Interviewer: A cysteine flanked by glutamates marks this site on our target, peptidyl-tRNA hydrolase.

The target sequence is: MTSLVQYVVVRGDLYHKMKWPIGAMIAQACHACTSIICLYKDDPNVLEYTADLDNMRKVVLEAKDEENLCSLAEALQQNDVDSKLWIEQPENIATCLVTKPYKKEDVQRFFKNLKLFK

The starting binder, a nanobody numbered sequentially along its chain, is: EVQVVESGGGLVQPGGSLRLSCAASGFTSGNIIMMMAWYRQAPGNQHERVAIILGGGSTSYRDSVKGRFTISRDNAKNTGYLQMNSLKSEDTAVYYCATLLIDLGPNGKLKTYWGQGTQVTVSS

Modelled complex:
Amino acid sequence: MTSLVQYVVVRGDLYHKMKWPIGAMIAQACHACTSIICLYKDDPNVLEYTADLDNMRKVVLEAKDEENLCSLAEALQQNDVDSKLWIEQPENIATCLVTKPYKKEDVQRFFKNLKLFK
Amino acid sequence: EVQVVESGGGLVQPGGSLRLSCAASGFTSGNIIMMMAWYRQAPGNQHERVAIILGGGSTSYRDSVKGRFTISRDNAKNTGYLQMNSLKSEDTAVYYCATLLIDLGPNGKLKTYWGQGTQVTVSS
Repeated sequence: MTSLVQYVVVRGDLYHKMKWPIGAMIAQACHACTSIICLYKDDPNVLEYTADLDNMRKVVLEAKDEENLCSLAEALQQNDVDSKLWIEQPENIATCLVTKPYKKEDVQRFFKNLKLFK
Repeated sequence: EVQVVESGGGLVQPGGSLRLSCAASGFTSGNIIMMMAWYRQAPGNQHERVAIILGGGSTSYRDSVKGRFTISRDNAKNTGYLQMNSLKSEDTAVYYCATLLIDLGPNGKLKTYWGQGTQVTVSS
């Protein structure tokens, strides 16, 4: 069993305020997660994470709004934490931020103020 | 290279109005402006955010300017605006535009670009 997790941050306001259907919200996370695994397919963490396909753990959190999500993405980038910010077309809005798989202790400090997406 | 240039500052009497512009240029075809914000700094004070507009059009304002200032953007011109009405002496500051861009390439890099500032002076 791998100790690696993937953080998935969706925009809570899309669901709670703008009333996006739950299927549209799920699609955003799916886009971002598929994209980052492909982008980093040769990365040692990705290889370890996907070597046990039945145990690819994710933590799904919500950001307050687009500003919160983009600020988090910028903070990760500045600290060399590999991530993917999904930009939904044609609207050109950020919807979901995902990390490459990491040990929780290596990255959890960036996510401690976010709550689970419910 | 990406450049951000403010304009529209000046001297105005209390109660007057000014419209600041923030023109962003030098983008590649893969760049998107995610948000634009206005900050200000008076001598001896820290930077403070005045207003922000997000890609979807949502806005937020500092309490001291709500109802007096309006932020907007024209995406076709890559330009943001700050309409400042009912100006007060405490609004005197250098105003800076900040523009957050993302490159839509595979690794989507984010960067904030700042202008050099435009002086706003509210004085009798």

How do they meet?

Designer: The structures are modeled, so every contact and binding effect here is a prediction, not a measurement. The binder's CDR loops cover a target helix carrying Glu66, Glu67, Cys70 and Glu74, and a strand carrying Lys84, Leu85 and Ile87. Each trial changes binder residues in the parent sequence, the best design so far.

Interviewer: What does Gly56Met/Leu100Asp do? Gly56 in CDR2 grazes target Glu66 and Ile93, and Leu100 in CDR3 grazes target Cys70 and Glu74.

Designer: The predicted effect is strongly negative. No reliable binding pose emerges, though aspartate may be repelled by target Glu74.

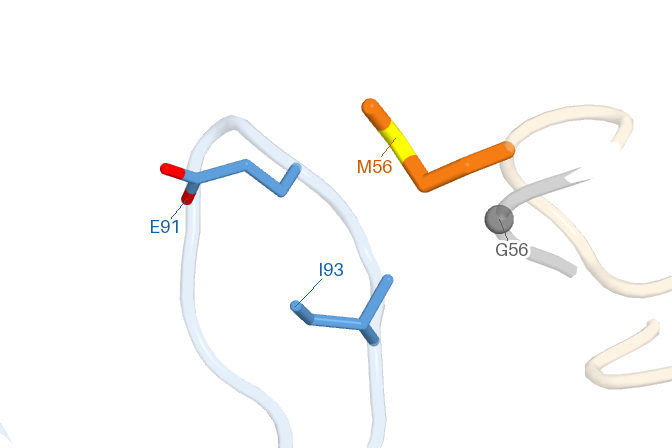
Gly56Met near target Glu91 and Ile93, with the old residue gray, the new one orange and the target's residues blue. The close-ups each come from a single predicted structure, whose polar contacts are dashed; the discussion ignores those that don't recur across predictions.

Interviewer: And Gly105Glu/Thr112Asp? Gly105 brushes target Lys84, while Thr112 hydrogen-bonds to target Glu74.

Designer: That pair is predicted to be damaging. The pose is uncertain, but replacing a glutamate's hydrogen-bond partner with another acid plausibly causes repulsion.

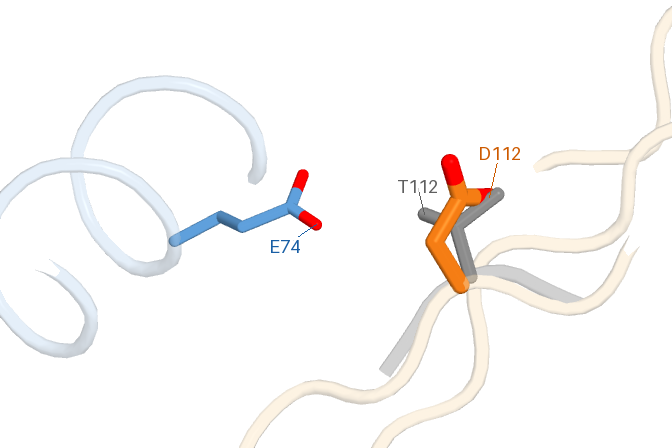
Thr112Asp, overlaid on the parent's pose, beside target Glu74.

Interviewer: What about Leu100Tyr/Ile102Val/Leu104Val? Leu100 skims the helix, Ile102 rests on target Leu85 and Ile87, and Leu104 also meets Ile87.

Designer: The predicted effect is negative, and the binder cannot be placed confidently. The shorter valines may cover the hydrophobic strand less well.

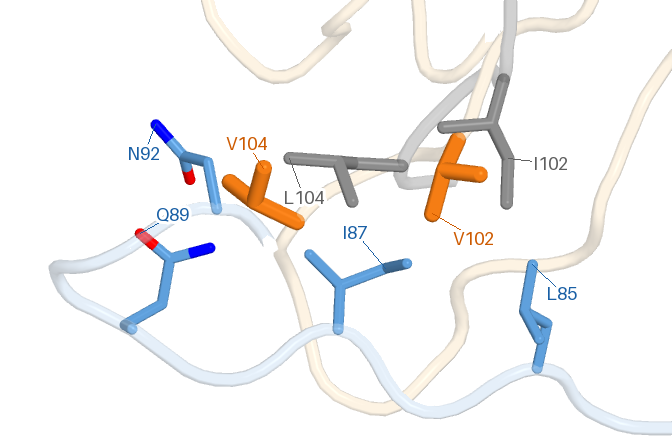
Ile102Val/Leu104Val with target Leu85, Ile87, Gln89 and Asn92.

Interviewer: Suppose those same strand contacts change through Ile102Met/Leu104Tyr?

Designer: This is predicted to be severely damaging. Without a dependable pose, I can only suggest that shape matters here as well as hydrophobicity.

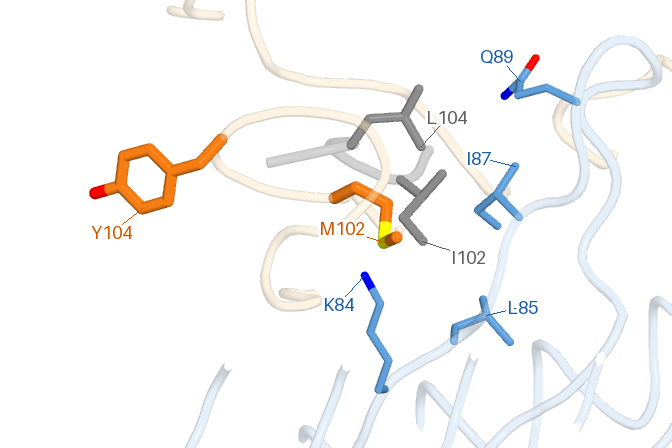
Ile102Met/Leu104Tyr with target Lys84, Leu85, Ile87 and Gln89.

Interviewer: How does Leu104Phe/Leu110Ala fare? Leu104 covers target Ile87, while Leu110 touches target Ala73 and hydrogen-bonds through its backbone to Gln77.

Designer: It has a strongly negative predicted effect, with no clear docking arrangement. Phenylalanine may fit poorly, or alanine may leave the helix uncovered.

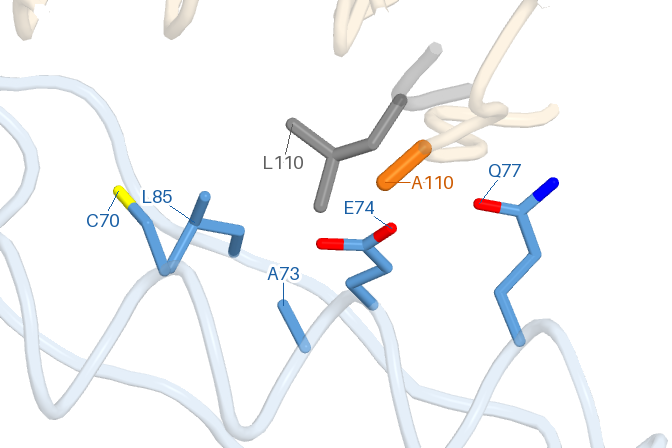
Leu110Ala among target Ala73, Glu74, Gln77 and Leu85.

Interviewer: And Ile52Leu/Leu100Ile? Ile52 lies against target Glu67, and Leu100 sits lightly by target Cys70 and Glu74.

Designer: The predicted effect is negative. Only side-chain branching differs, and there are no trustworthy contacts to explain the result.

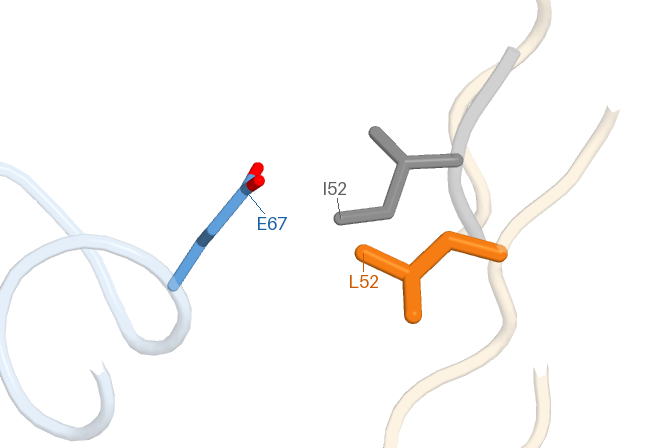
Ile52Leu beside target Glu67.

Interviewer: What happens with Leu54Met/Ser60Asn? Leu54 presses against target Glu66 and Glu67, whereas Ser60 has no steady partner.

Designer: The pair is predicted to be advantageous, and both changes enter the parent sequence. Met54 keeps those contacts and Asn60 hydrogen-bonds to target Glu67, although binder Met35 leaves target Cys70. The new bond or methionine's flexibility could be responsible.

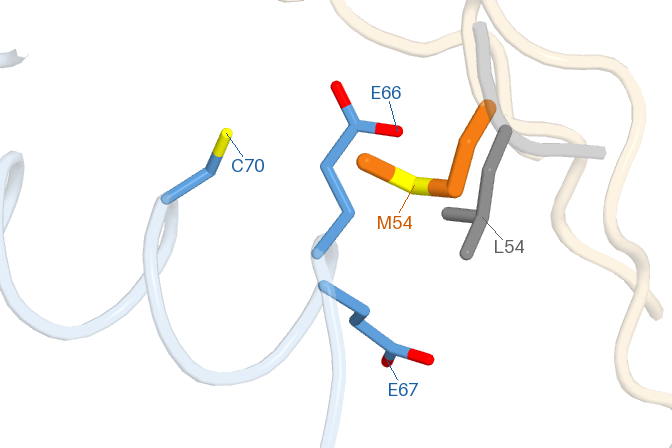
Leu54Met with target Glu66, Glu67 and Cys70.

Interviewer: Take Leu104His/Leu110Val. Leu104 meets target Ile87, and Leu110 now touches target Ala73 and Glu74 while bonding to Gln77.

Designer: Here the predicted effect is negative. The contacts survive, with Val110 also leaning on target Gln77 and binder Leu100 on target Glu74, so they do not explain the loss. Polar histidine may suit the strand less well.

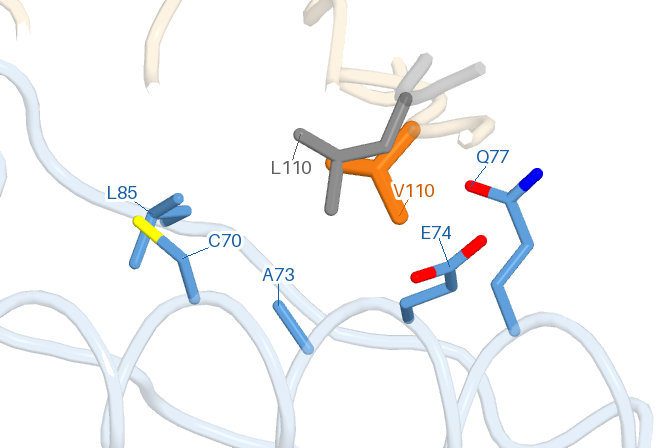
Leu110Val among target Ala73, Glu74, Gln77 and Leu85.

Interviewer: What of Ile32Val/Leu100Tyr? Ile32 in CDR1 rests against target Asn92, and Leu100 grazes the helix.

Designer: It is predicted to be very damaging, and no convincing pose appears. Tyrosine may crowd the helix, though neither trial containing it isolates that change.

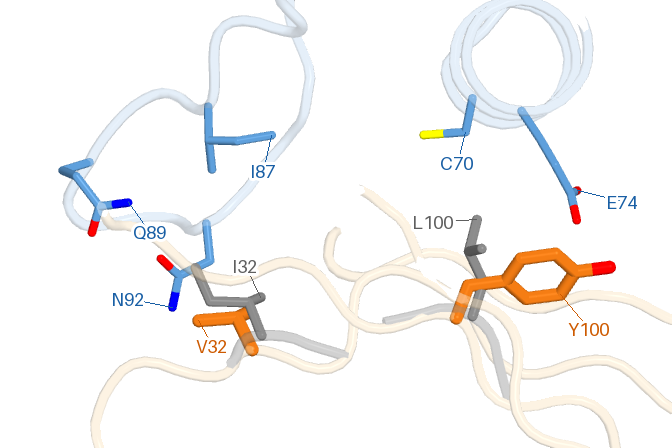
Ile32Val/Leu100Tyr with target Cys70, Glu74, Ile87 and Asn92.

Interviewer: And Pro106Lys/Leu110Ile? Pro106 brushes target Leu39 and Lys84, while Leu110 engages target Ala73, Glu74 and Gln77.

Designer: These are predicted to be tolerated, with essentially no difference, so the parent sequence stays. Ile110 preserves leucine's contacts, probably because it is similarly sized, and Lys106 finds no steady partner. Binder Met34 and Asn107 gain contact with target Ile93 and Leu39, respectively.

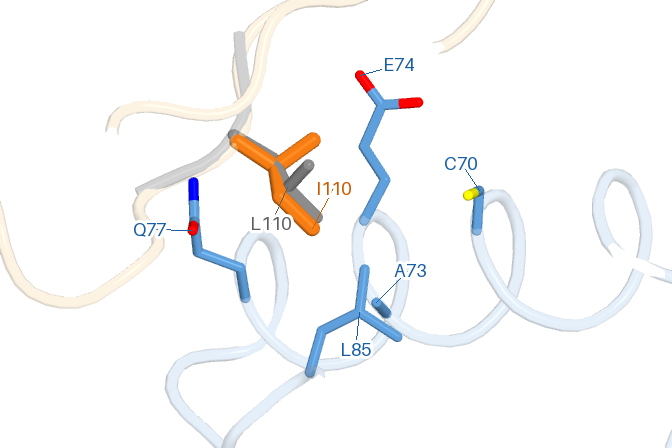
Leu110Ile among target Ala73, Glu74, Gln77 and Leu85.

Interviewer: How about Gly55Ser/Asn107Lys? Gly55 just reaches target Glu66, and Asn107 skims target Leu39, Tyr40 and Ser83.

Designer: The predicted effect is strongly positive, making this the parent sequence. Ser55 hydrogen-bonds to target Glu66 and the backbone of Asn92, while Lys107 lies against target Tyr40. The backbones of binder Gly56 and Pro106 also bond to target Glu66 and Lys84, respectively. Both loops may be better anchored, so neither change gets sole credit.

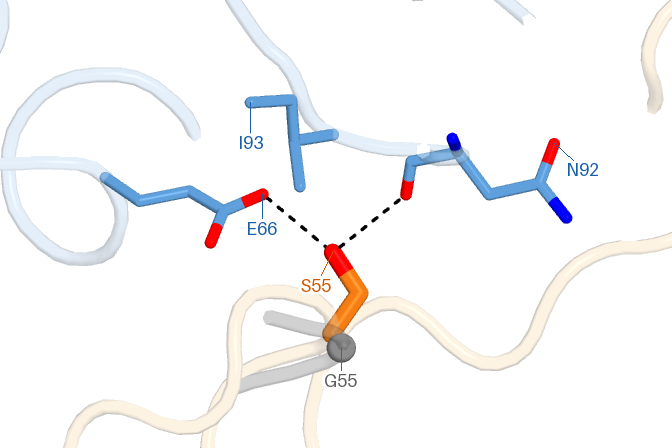
Gly55Ser with target Glu66, Asn92 and Ile93.

Interviewer: Consider Leu100Arg/Ile102Phe/Pro106Glu. Leu100 grazes the helix, Ile102 covers target Leu85 and Ile87, and Pro106 has that backbone bond.

Designer: Together they are predicted to be highly damaging. Arg100 forms a salt bridge with target Glu74 and Phe102 stays on the strand, but Glu106 trades the backbone bond for contact with target Leu39. Binder Met34 also loses target Cys70, suggesting that the bulkier residues shift the fit.

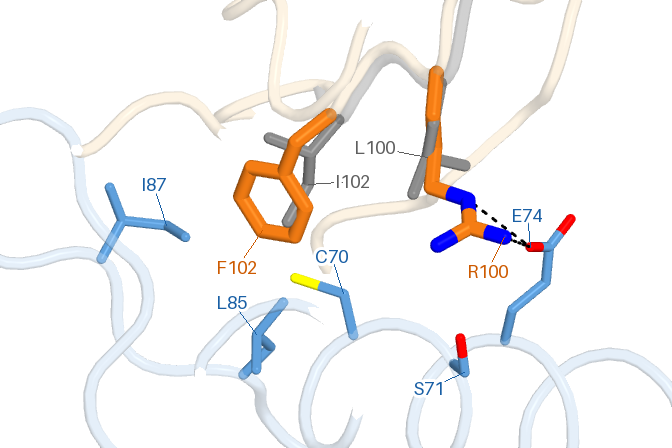
Leu100Arg/Ile102Phe with target Cys70, Glu74, Leu85 and Ile87.

Interviewer: What follows from Ile32Leu/Gly56Pro/Leu104Ile? Their current target partners are Asn92, Glu66 and Ile87, in that order.

Designer: A large negative effect is predicted. Leu32 keeps its partner, but Pro56 touches target Met18 and Ile93 instead, and Ile104 only brushes target Gln89. Proline has no backbone amide hydrogen, which could explain the lost bond to target Glu66.

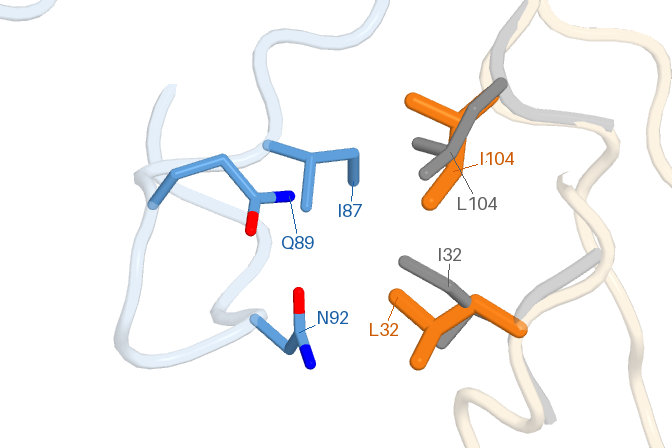
Ile32Leu/Leu104Ile with target Ile87, Gln89 and Asn92.

Interviewer: And Pro106Gly/Gly108Gln/Thr112Arg? Pro106 bonds to target Lys84, Gly108 grazes target Gln77, and Thr112 bonds to target Glu74.

Designer: This combination is predicted to be advantageous and becomes the parent sequence. Gly106 retains the backbone bond, while Gln108 lies along target Lys84 and Leu85, hydrogen-bonding to the latter's backbone. Arg112 rests against target Glu74 in a salt bridge. The gain plausibly comes from holding strand and helix together.

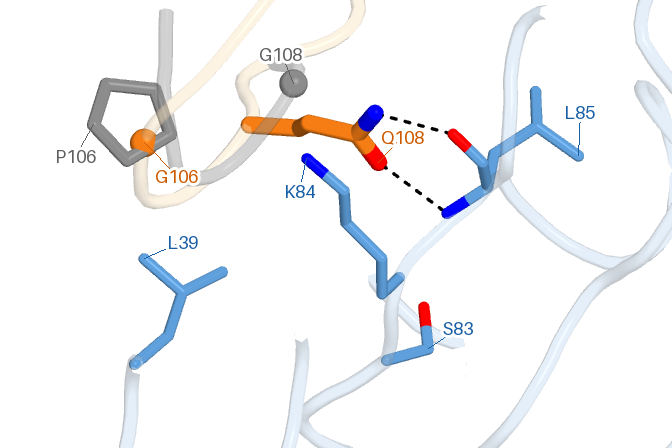
Pro106Gly/Gly108Gln with target Leu39, Ser83, Lys84 and Leu85.

Interviewer: What does Met54His/Leu100Arg do? Met54 now spans target Glu66, Glu67 and Cys70, and Leu100 contacts target Glu74.

Designer: Its predicted effect is strongly negative. Both positions keep their partners and Arg100 adds a salt bridge, but binder Ile32 loses target Asn92, and binder Met34 loses target Ile87 and Ala94. That lost CDR1 packing may outweigh the charge pairing.

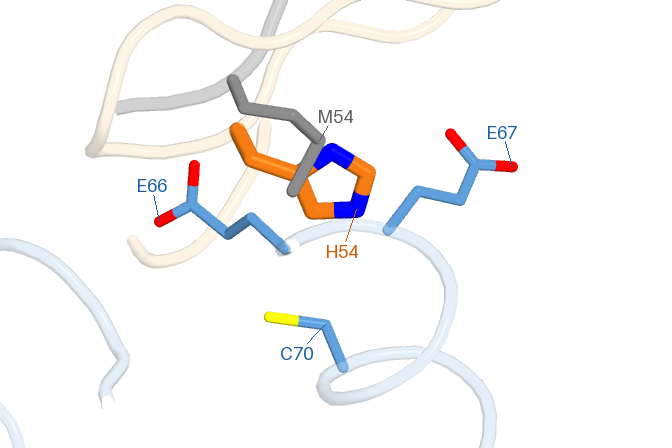
Met54His with target Glu66, Glu67 and Cys70.

Interviewer: And Met54Leu/Ser55Gly/Leu104Val? Met54 lies on the helix, Ser55 links target Glu66 and Asn92, and Leu104 covers target Ile87.

Designer: The trio is predicted to be severely damaging. Leu54 misses target Cys70, binder positions 55 and 56 lose their hydrogen bonds, and Val104 scarcely reaches target Ile87. Any of these losses could contribute.

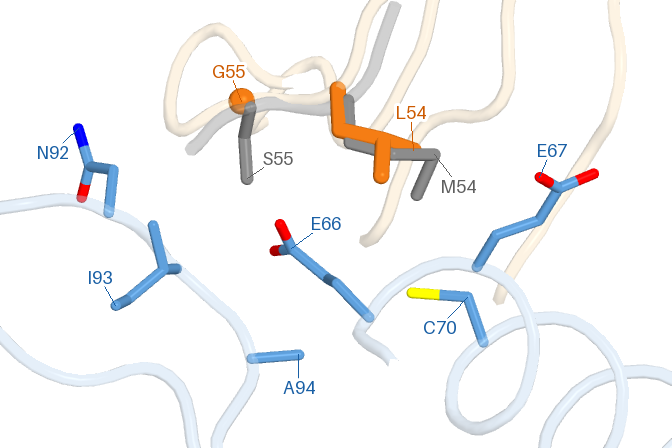
Met54Leu/Ser55Gly with target Glu66, Glu67, Cys70 and Asn92.

Interviewer: Which design comes out best overall?

Designer: The one carrying Leu54Met/Gly55Ser/Ser60Asn/Pro106Gly/Asn107Lys/Gly108Gln/Thr112Arg, with a confidently modeled interface and a strongly positive predicted effect relative to the start.

Its sequence is: EVQVVESGGGLVQPGGSLRLSCAASGFTSGNIIMMMAWYRQAPGNQHERVAIIMSGGSTNYRDSVKGRFTISRDNAKNTGYLQMNSLKSEDTAVYYCATLLIDLGGKQKLKRYWGQGTQVTVSS

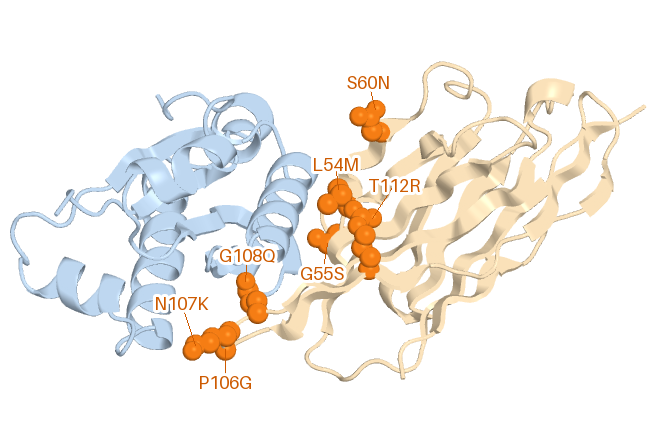
The final complex, with the target pale blue, the binder pale orange and side chains that differ from the start as orange spheres.

Interviewer: So what does this target want from a binder?

Designer: The predictions favor aliphatic packing surrounded by well-placed polar groups. Binder Met34, Ile102 and Leu104 cover the patch around target Ile87, and binder Ile32 meets target Asn92. Binder Ile52, Met54, Leu100 and Leu110 line the helix, with isoleucine also tolerated at 110.

For the target's glutamates, they favor hydrogen-bond donors and positive charges: binder Ser55 and the Gly56 backbone for Glu66, framework Arg49 for Glu67, and Arg112 for Glu74. Binder Gly106 and Gln108 bond to the strand, and Lys107 rests on target Tyr40. The bond from binder Asn60 does not persist in the final model.

They disfavor acids facing target Glu74, proline at binder position 56, and the replacements tried for Leu100, Ile102 and Leu104, although those changes always come with others. They also caution against gaining a salt bridge at the expense of existing packing.